Mutating an antibody Fv against a Streptomyces WYL domain-containing protein

The target is a WYL domain-containing protein from Streptomyces: MRHHTRHAIHTTLQATEAIAHAALSHLHLIRYTLTRAAQTGRTVRIQYVAEDAAATVRDIDPQDVRRSKAGDWYVRAYDYLRDAARSFRLDRIAALETA

The starting Fv, with heavy (HC) and light (LC) chains each numbered sequentially: VH: EVQLVESGGGLVQPGGSLRLSCAASGFTFSRYSMNWVRQAPGKGLEWVGEIQPESRGGTTHYAESVKGRFTISRDDSKNSLYLQMNSLKTEDTAVYYCARLRDLGRNYETGEVGDPPWGQGTTVTVSS VL: DIVMTQTPLSLSVTPGQPASISCKSSQSLEEEERIQSLNWVLQKPGQSPQRLIYEASDRVSGVPDRFSGSGSGTDFTLKISRVEAEDVGVYYCMQDFNRYTFGQGTKLEIK

The two are predicted to dock like this:
């Protein structure tokens, strides 16, 4: 009982840590890719899920990757879909590819 | 160092035309959206319009007060921004600035965010 | 069009005393959650405008920490904790949420 319960808790912690590590790796890859695109003036295609759950695919020209005071990573970018500058939260980027 | 220098201002009669220029240096001009902002004597700042880089199709947007009369253009190979003003009115009398506005600069070595450049302005006077 | 309304339009402050300027927008300037597209710009006498604050509360490099911005949505405030002689000029709020609109300006004078 005690050993089985401790094993189950340990396995759950390992799975939680793996999920957190994968999320951090995803965020790091997106940060890196967007930062490089900003530095080199390259266009990136993103699949973006906005706060209201609206999903879009759009091309953007990243300008600067920043961290908000609330701790969220976001990118200031030119948005070809809106023909305007906009900010996009990195954790809402479902997929990213260099266009 | 980053510089923006406006020129081409002068005295013009109502209904006339004038072309302003802005020479840019010290940054990669072709990567930035550019703007014209004006300030009438004793008044506040008023946005006139913006133009995207040629790589973004050079698209333009204007304040309603100048739409149809003013045309913004750029030549990225010459680091130059232009404002063609037609059908000028007395209320167009102002100092005209060129500026980047939203696209701030980051120094990735220090993490600091720099102040985008504004020019020193060029004066347009529309008077009979 | 987003209308930006500043109060007061003129402010006379004794050196060393605080100053506060309010800016209200006709619609929310919040982008994609908690990112505020609001800037504070200073035009000193005889000079071109210069940015002090971006995203409502972040100082541009080199701006003294006596300048602080706050607010969200439609209500924003610039505070100067201890006004100095070099702070004289006209302060504008500027939205960069949908193109650009400036407030009317607040003239700061030393008394």

All structures and binding outcomes here come from computed models of the complex, and none is measured.

Trial 1 is HC R106F, in CDR-H3. The arginine forms a salt bridge with target Asp64 but sits near target Arg66. Predicted binding is severely impaired. The model cannot place the variant reliably, so losing the salt bridge is only a possible cause.

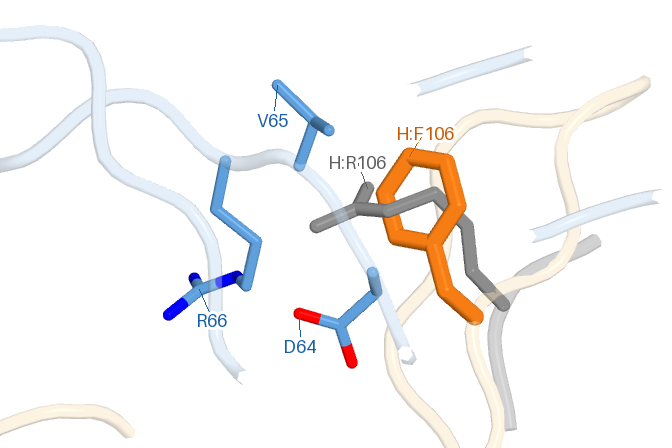
HC R106F, old side chain gray and new orange, with target Asp64, Val65 and Arg66 in blue. In every panel, a dashed line is a polar contact in that particular model; the text counts only contacts that most of the models share.

Trial 2, LC R99G, replaces a CDR-L3 arginine that hydrogen-bonds to the backbone of target Asp83. This binder is predicted to fall far short of the parent sequence. No dependable binding mode emerges, and glycine may loosen the loop.

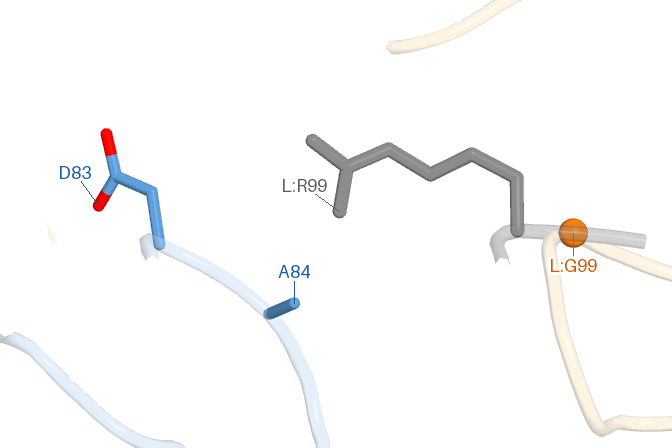
LC R99G with target Asp83 and Ala84.

Trial 3 pairs HC R56Y with HC Y108I. Arg56, in CDR-H2, salt-bridges target Asp61 and rests against target Tyr78 and Tyr80, while Tyr108, in CDR-H3, lies on target Thr35 and Gln39. The pair greatly weakens predicted affinity. The complex becomes uncertain, and neither mutation can be blamed alone.

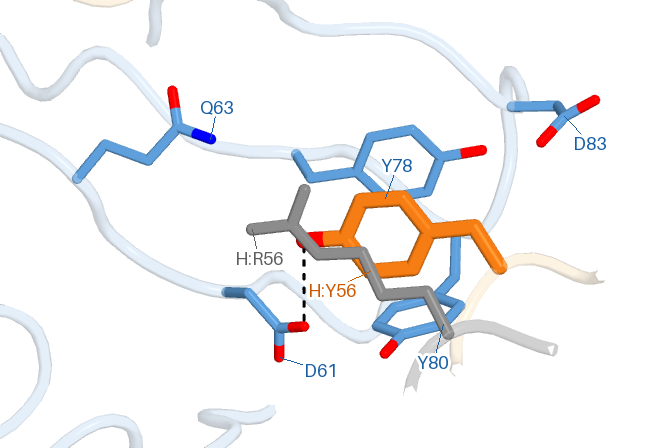
HC R56Y with target Asp61, Tyr78 and Tyr80.

Trial 4 combines HC Y108W, at that same helical patch, with LC S37Y, at a CDR-L1 position lacking steady contact. The binder ends up binding better in the model, and both mutations are carried forward. The tryptophan adds target Ala38 to its contacts, and the tyrosine leans on target Arg86 and hydrogen-bonds to the target Ser87 backbone. LC Glu31 also gains salt bridges to target Arg82 and Arg86. Larger aromatics probably fill spare room, though their contributions cannot be separated.

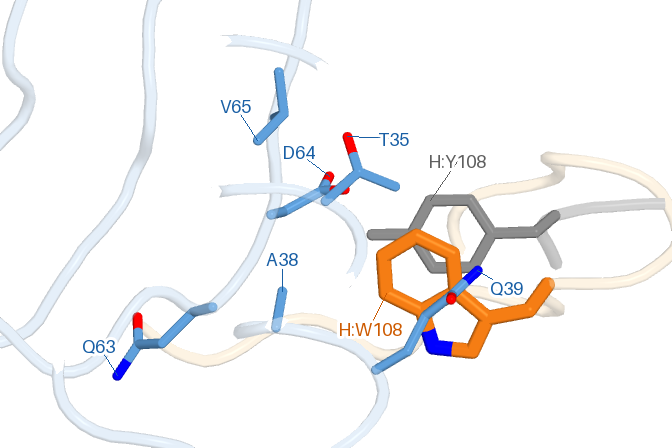
HC Y108W with target Thr35, Ala38 and Gln39.

Trial 5, LC R99L, again replaces the arginine bonded to target Asp83. Predicted affinity is greatly diminished versus the parent sequence. There is no trustworthy complex to inspect, but a hydrophobic side chain may suit this polar spot poorly.

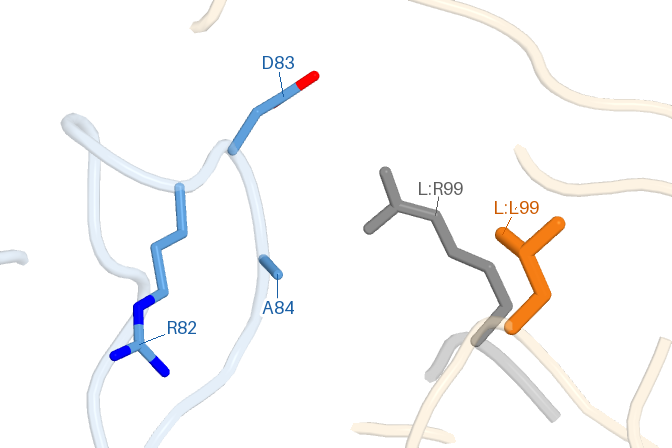
LC R99L with target Arg82, Asp83 and Ala84.

Trial 6 is HC R56M, at the arginine touching target Asp61, Tyr78 and Tyr80. Set against the parent sequence, it is predicted to do far worse, with no reliable placement. Methionine is long but uncharged, which suggests that the salt bridge matters, as it may have with tyrosine.

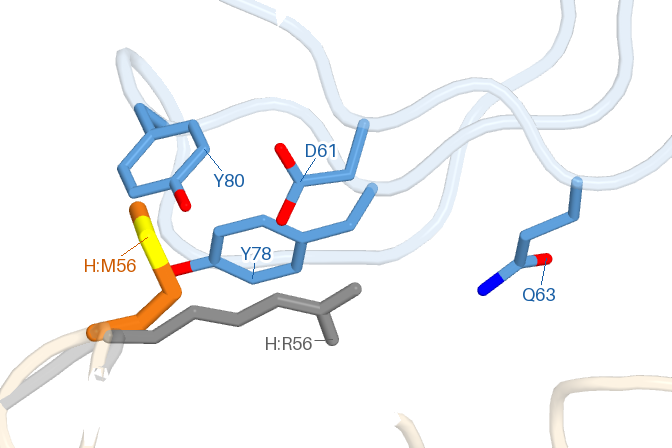
HC R56M, overlaid on the parent's pose, with target Asp61, Tyr78 and Tyr80.

Trial 7 makes HC Q52I and LC E32Q. HC Gln52 touches target Tyr78, while LC Glu32 hydrogen-bonds to target Tyr48 and salt-bridges target Arg92. Modelled binding is badly impaired. The isoleucine keeps its Tyr78 contact, but the new glutamine only grazes target Ala50 and Arg92. The lost charge is a plausible cause, though it is not tested alone.

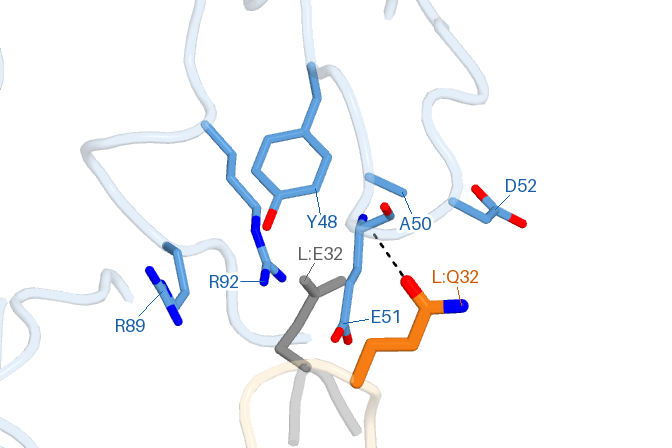
LC E32Q with target Tyr48, Ala50 and Arg92.

Trial 8, HC S55R, changes a CDR-H2 serine that just brushes target Tyr80. The variant is predicted to outbind the parent sequence and replaces it. The arginine hydrogen-bonds to target Thr43 and salt-bridges target Asp61, so its length and charge apparently recruit partners that serine cannot reach.

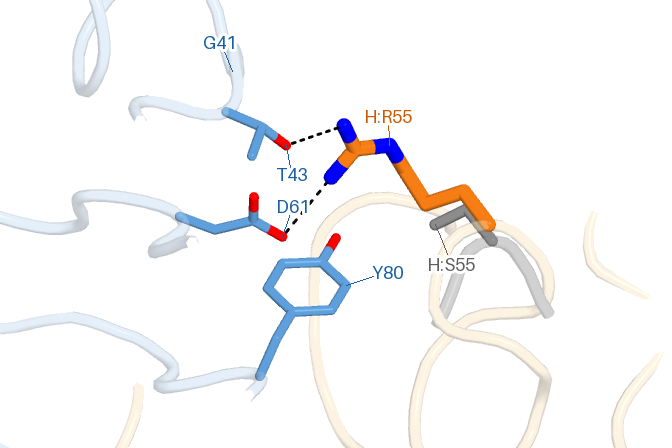
HC S55R with target Thr43, Asp61 and Tyr80.

Trial 9 is HC R102E, in CDR-H3. The arginine hydrogen-bonds to target Ser87 and, through its backbone, to target Arg76, whose positive charge lies close to its own. The reversal improves predicted affinity and is kept. Glutamate retains the backbone bond and hydrogen-bonds to target Gln63, while LC Asp96 forms a salt bridge with target Arg76. Relief of charge repulsion is the likely reason.

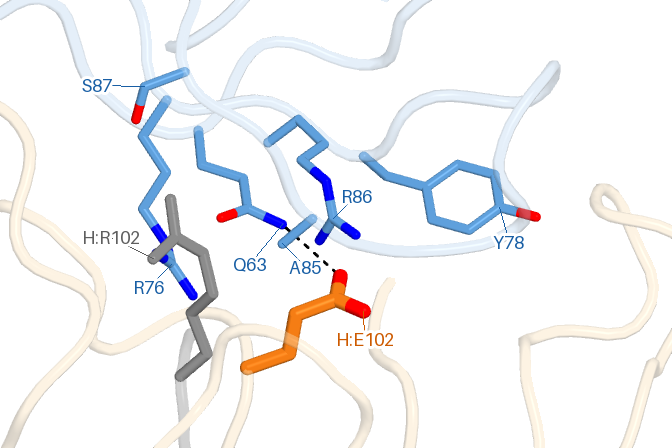
HC R102E with target Gln63, Arg76 and Ser87.

Trial 10, LC S57G, removes a CDR-L2 serine hydrogen-bonded to target Lys69. The binder ends up with about the same predicted binding, so the parent sequence stays. Glycine hardly reaches the lysine, suggesting that the bond contributes little.

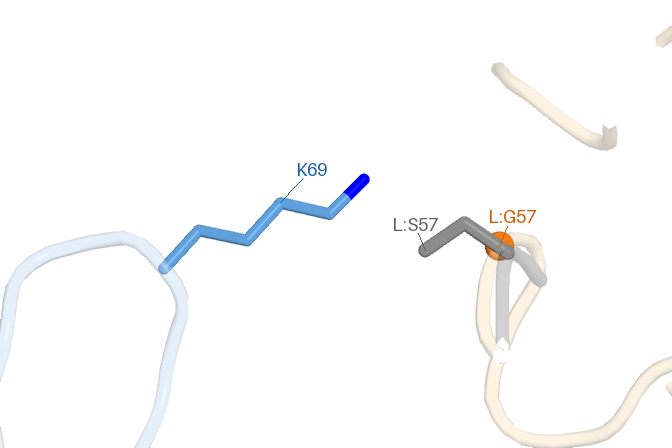
LC S57G with target Lys69.

Trial 11 is HC Q52H, at the CDR-H2 glutamine beside target Tyr78. Predicted affinity is retained, and the mutation is not adopted. Histidine keeps that contact and hydrogen-bonds to target Asp83, but HC Arg56 loses its packing against target Asp61, perhaps cancelling the gain.

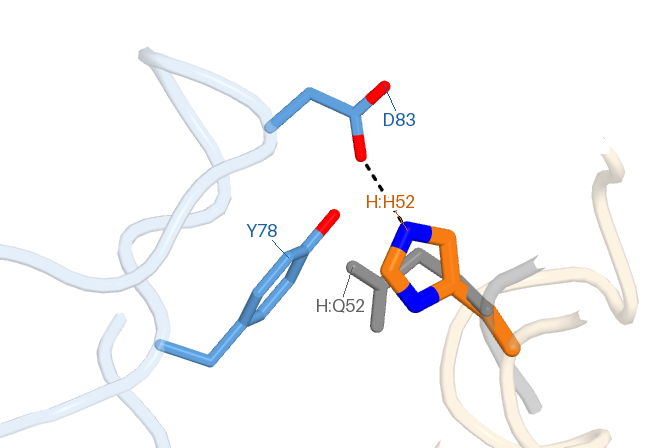
HC Q52H with target Tyr78 and Asp83.

Trial 12, LC R99E, reverses the charge facing the target Asp83 backbone. In the prediction it matches the parent sequence, which stays. Glutamate makes no lasting contact, so the arginine's bond looks dispensable in this background. The contacts do not explain why glycine and leucine fare so much worse in earlier ones.

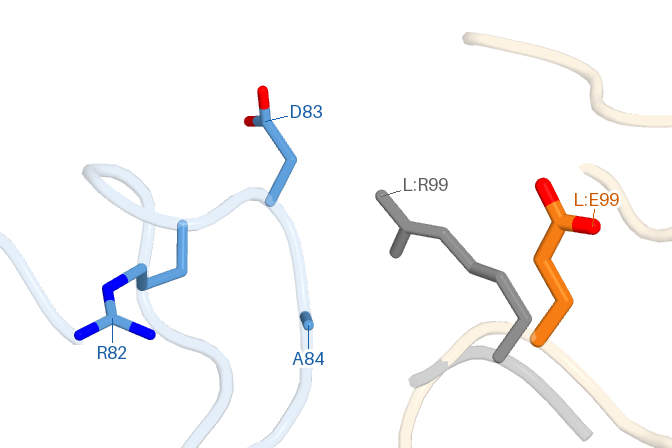
LC R99E with target Arg82, Asp83 and Ala84.

Trial 13 is LC E33H, in CDR-L1, where the glutamate sits against the like-charged target Glu51. Predicted binding is preserved, and the parent sequence is unchanged. Histidine rests on target Arg89 instead, apparently an even trade.

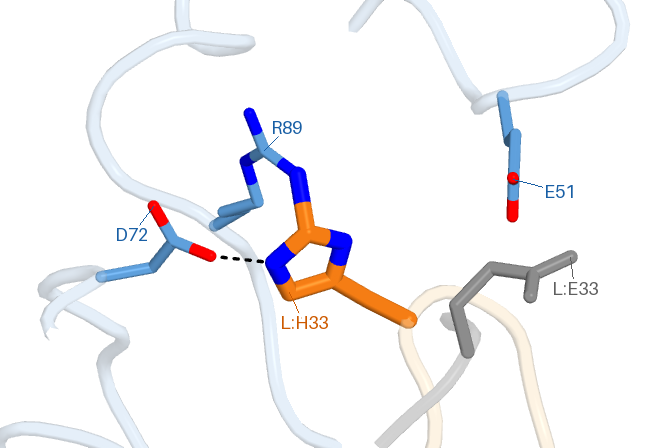
LC E33H with target Glu51 and Arg89.

Trial 14 repeats HC R106F, with the arginine still paired with target Asp64 and close to target Arg66. This binder is predicted to outbind the parent sequence and is carried forward. The ring packs against both target residues, probably swapping mixed electrostatics for surface contact. The same mutation does very poorly in trial 1, so the mutations adopted since may hold the complex well enough to spare the salt bridge.

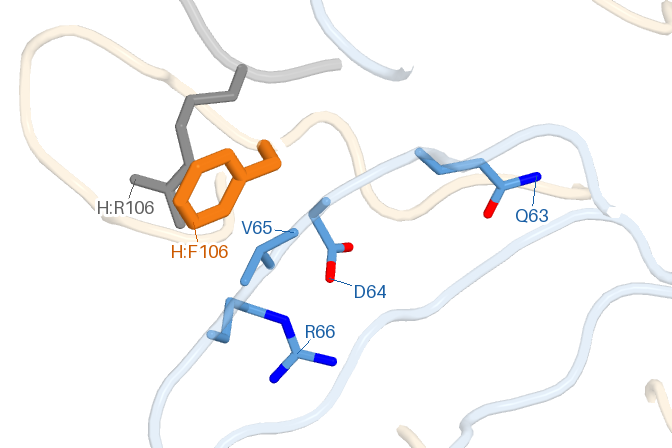
HC R106F with target Gln63, Asp64 and Arg66.

Trial 15, HC R31T, shortens a CDR-H1 residue that hydrogen-bonds to the target Gln39 backbone and touches target Thr40 and Gly41. It leaves predicted affinity about as it is and is not kept. Threonine has no steady partner, but HC Arg55 gains a bond to the target Gly41 backbone, which may compensate.

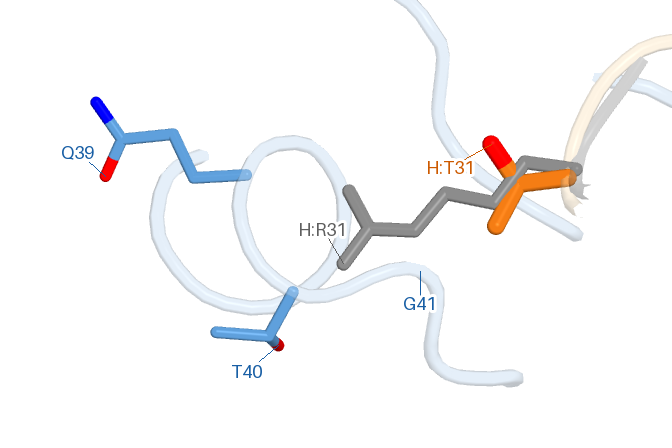
HC R31T with target Gln39, Thr40 and Gly41.

Trial 16 combines LC E33I and LC R99V. Glu33 now hydrogen-bonds to target Tyr48 and the target Glu51 backbone and salt-bridges target Arg92, while LC Arg99 has added a salt bridge to target Asp83. The binder ends up binding worse in the model. Isoleucine lies against target Ser87, Phe88 and Arg89, and valine finds no stable contact. The new packing seems not to repay the lost polar bonds, though either mutation could be responsible.

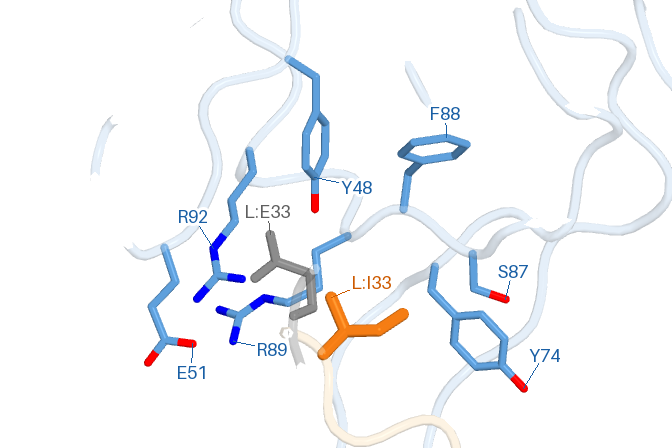
LC E33I with target Tyr48, Phe88, Arg89 and Arg92.

Trial 17 makes HC Q52Y and LC E55T. HC Gln52 now hydrogen-bonds to target Asp83, and LC Glu55, in CDR-L2, salt-bridges target Arg76 and hydrogen-bonds to target Ser87. Predicted affinity drops far below that of the parent sequence, and no convincing complex forms. Tyrosine may be too bulky, threonine too short, or both.

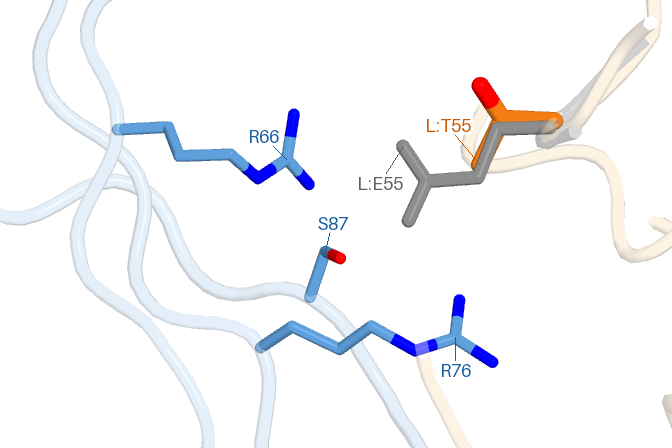
LC E55T, overlaid on the parent's pose, with target Arg66, Arg76 and Ser87.

Trial 18, LC E55Q, neutralizes that same partner of target Arg76 and Ser87. Its predicted binding is level with the parent sequence, which stands. Glutamine hydrogen-bonds to both residues, suggesting that reach and polarity matter more here than charge.

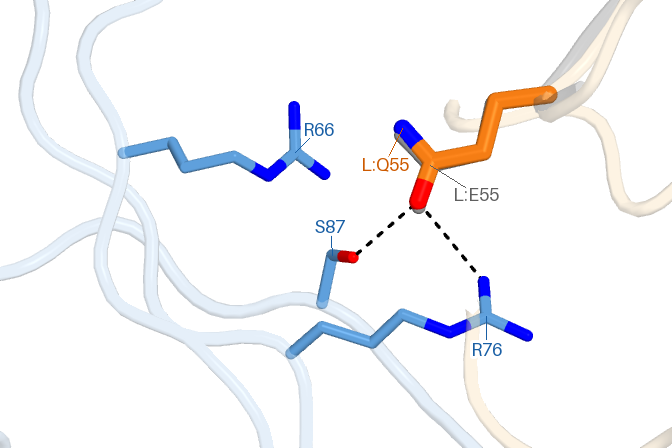
LC E55Q with target Arg66, Arg76 and Ser87.

The best design is that of trial 14, carrying HC S55R, R102E, R106F and Y108W plus LC S37Y. Its interface is confidently modelled, and it is predicted to bind far better than the start: VH: EVQLVESGGGLVQPGGSLRLSCAASGFTFSRYSMNWVRQAPGKGLEWVGEIQPERRGGTTHYAESVKGRFTISRDDSKNSLYLQMNSLKTEDTAVYYCARLEDLGFNWETGEVGDPPWGQGTTVTVSS VL: DIVMTQTPLSLSVTPGQPASISCKSSQSLEEEERIQYLNWVLQKPGQSPQRLIYEASDRVSGVPDRFSGSGSGTDFTLKISRVEAEDVGVYYCMQDFNRYTFGQGTKLEIK

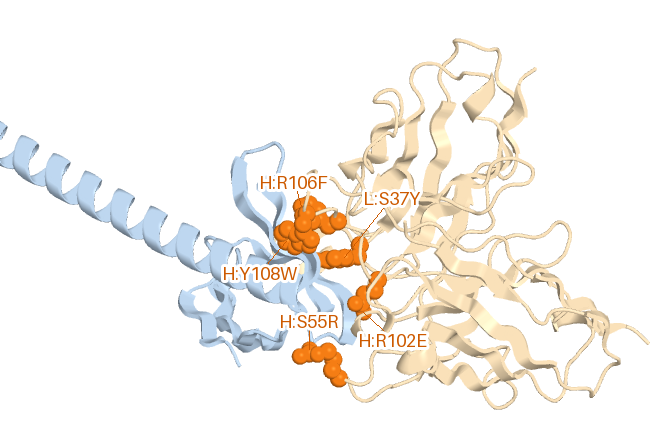
The final complex, target pale blue and binder pale orange, with side chains that differ from the start as orange spheres.

Against this target, the predictions favor matching charge patch by patch. That means arginines at HC 55 and 56 facing target Asp61, glutamate rather than arginine at HC 102 near target Arg76, and glutamates at LC 31 and 32 among target Arg58, Arg82 and Arg86. LC 55 suits a polar side chain long enough to reach target Arg76 and Ser87. Aromatics supply the packing: tryptophan at HC 108 on the target helix together with tyrosine at LC 37 on target Arg86, and phenylalanine at HC 106 once the other mutations are in place.

HC 31 and LC 57 tolerate the smaller residues tried, and HC 52 and LC 33 accept histidine. The predictions argue against removing the charge at HC 56 or putting glycine or an aliphatic residue at LC 99. They also caution against assuming that a mutation behaves alike in every parent sequence.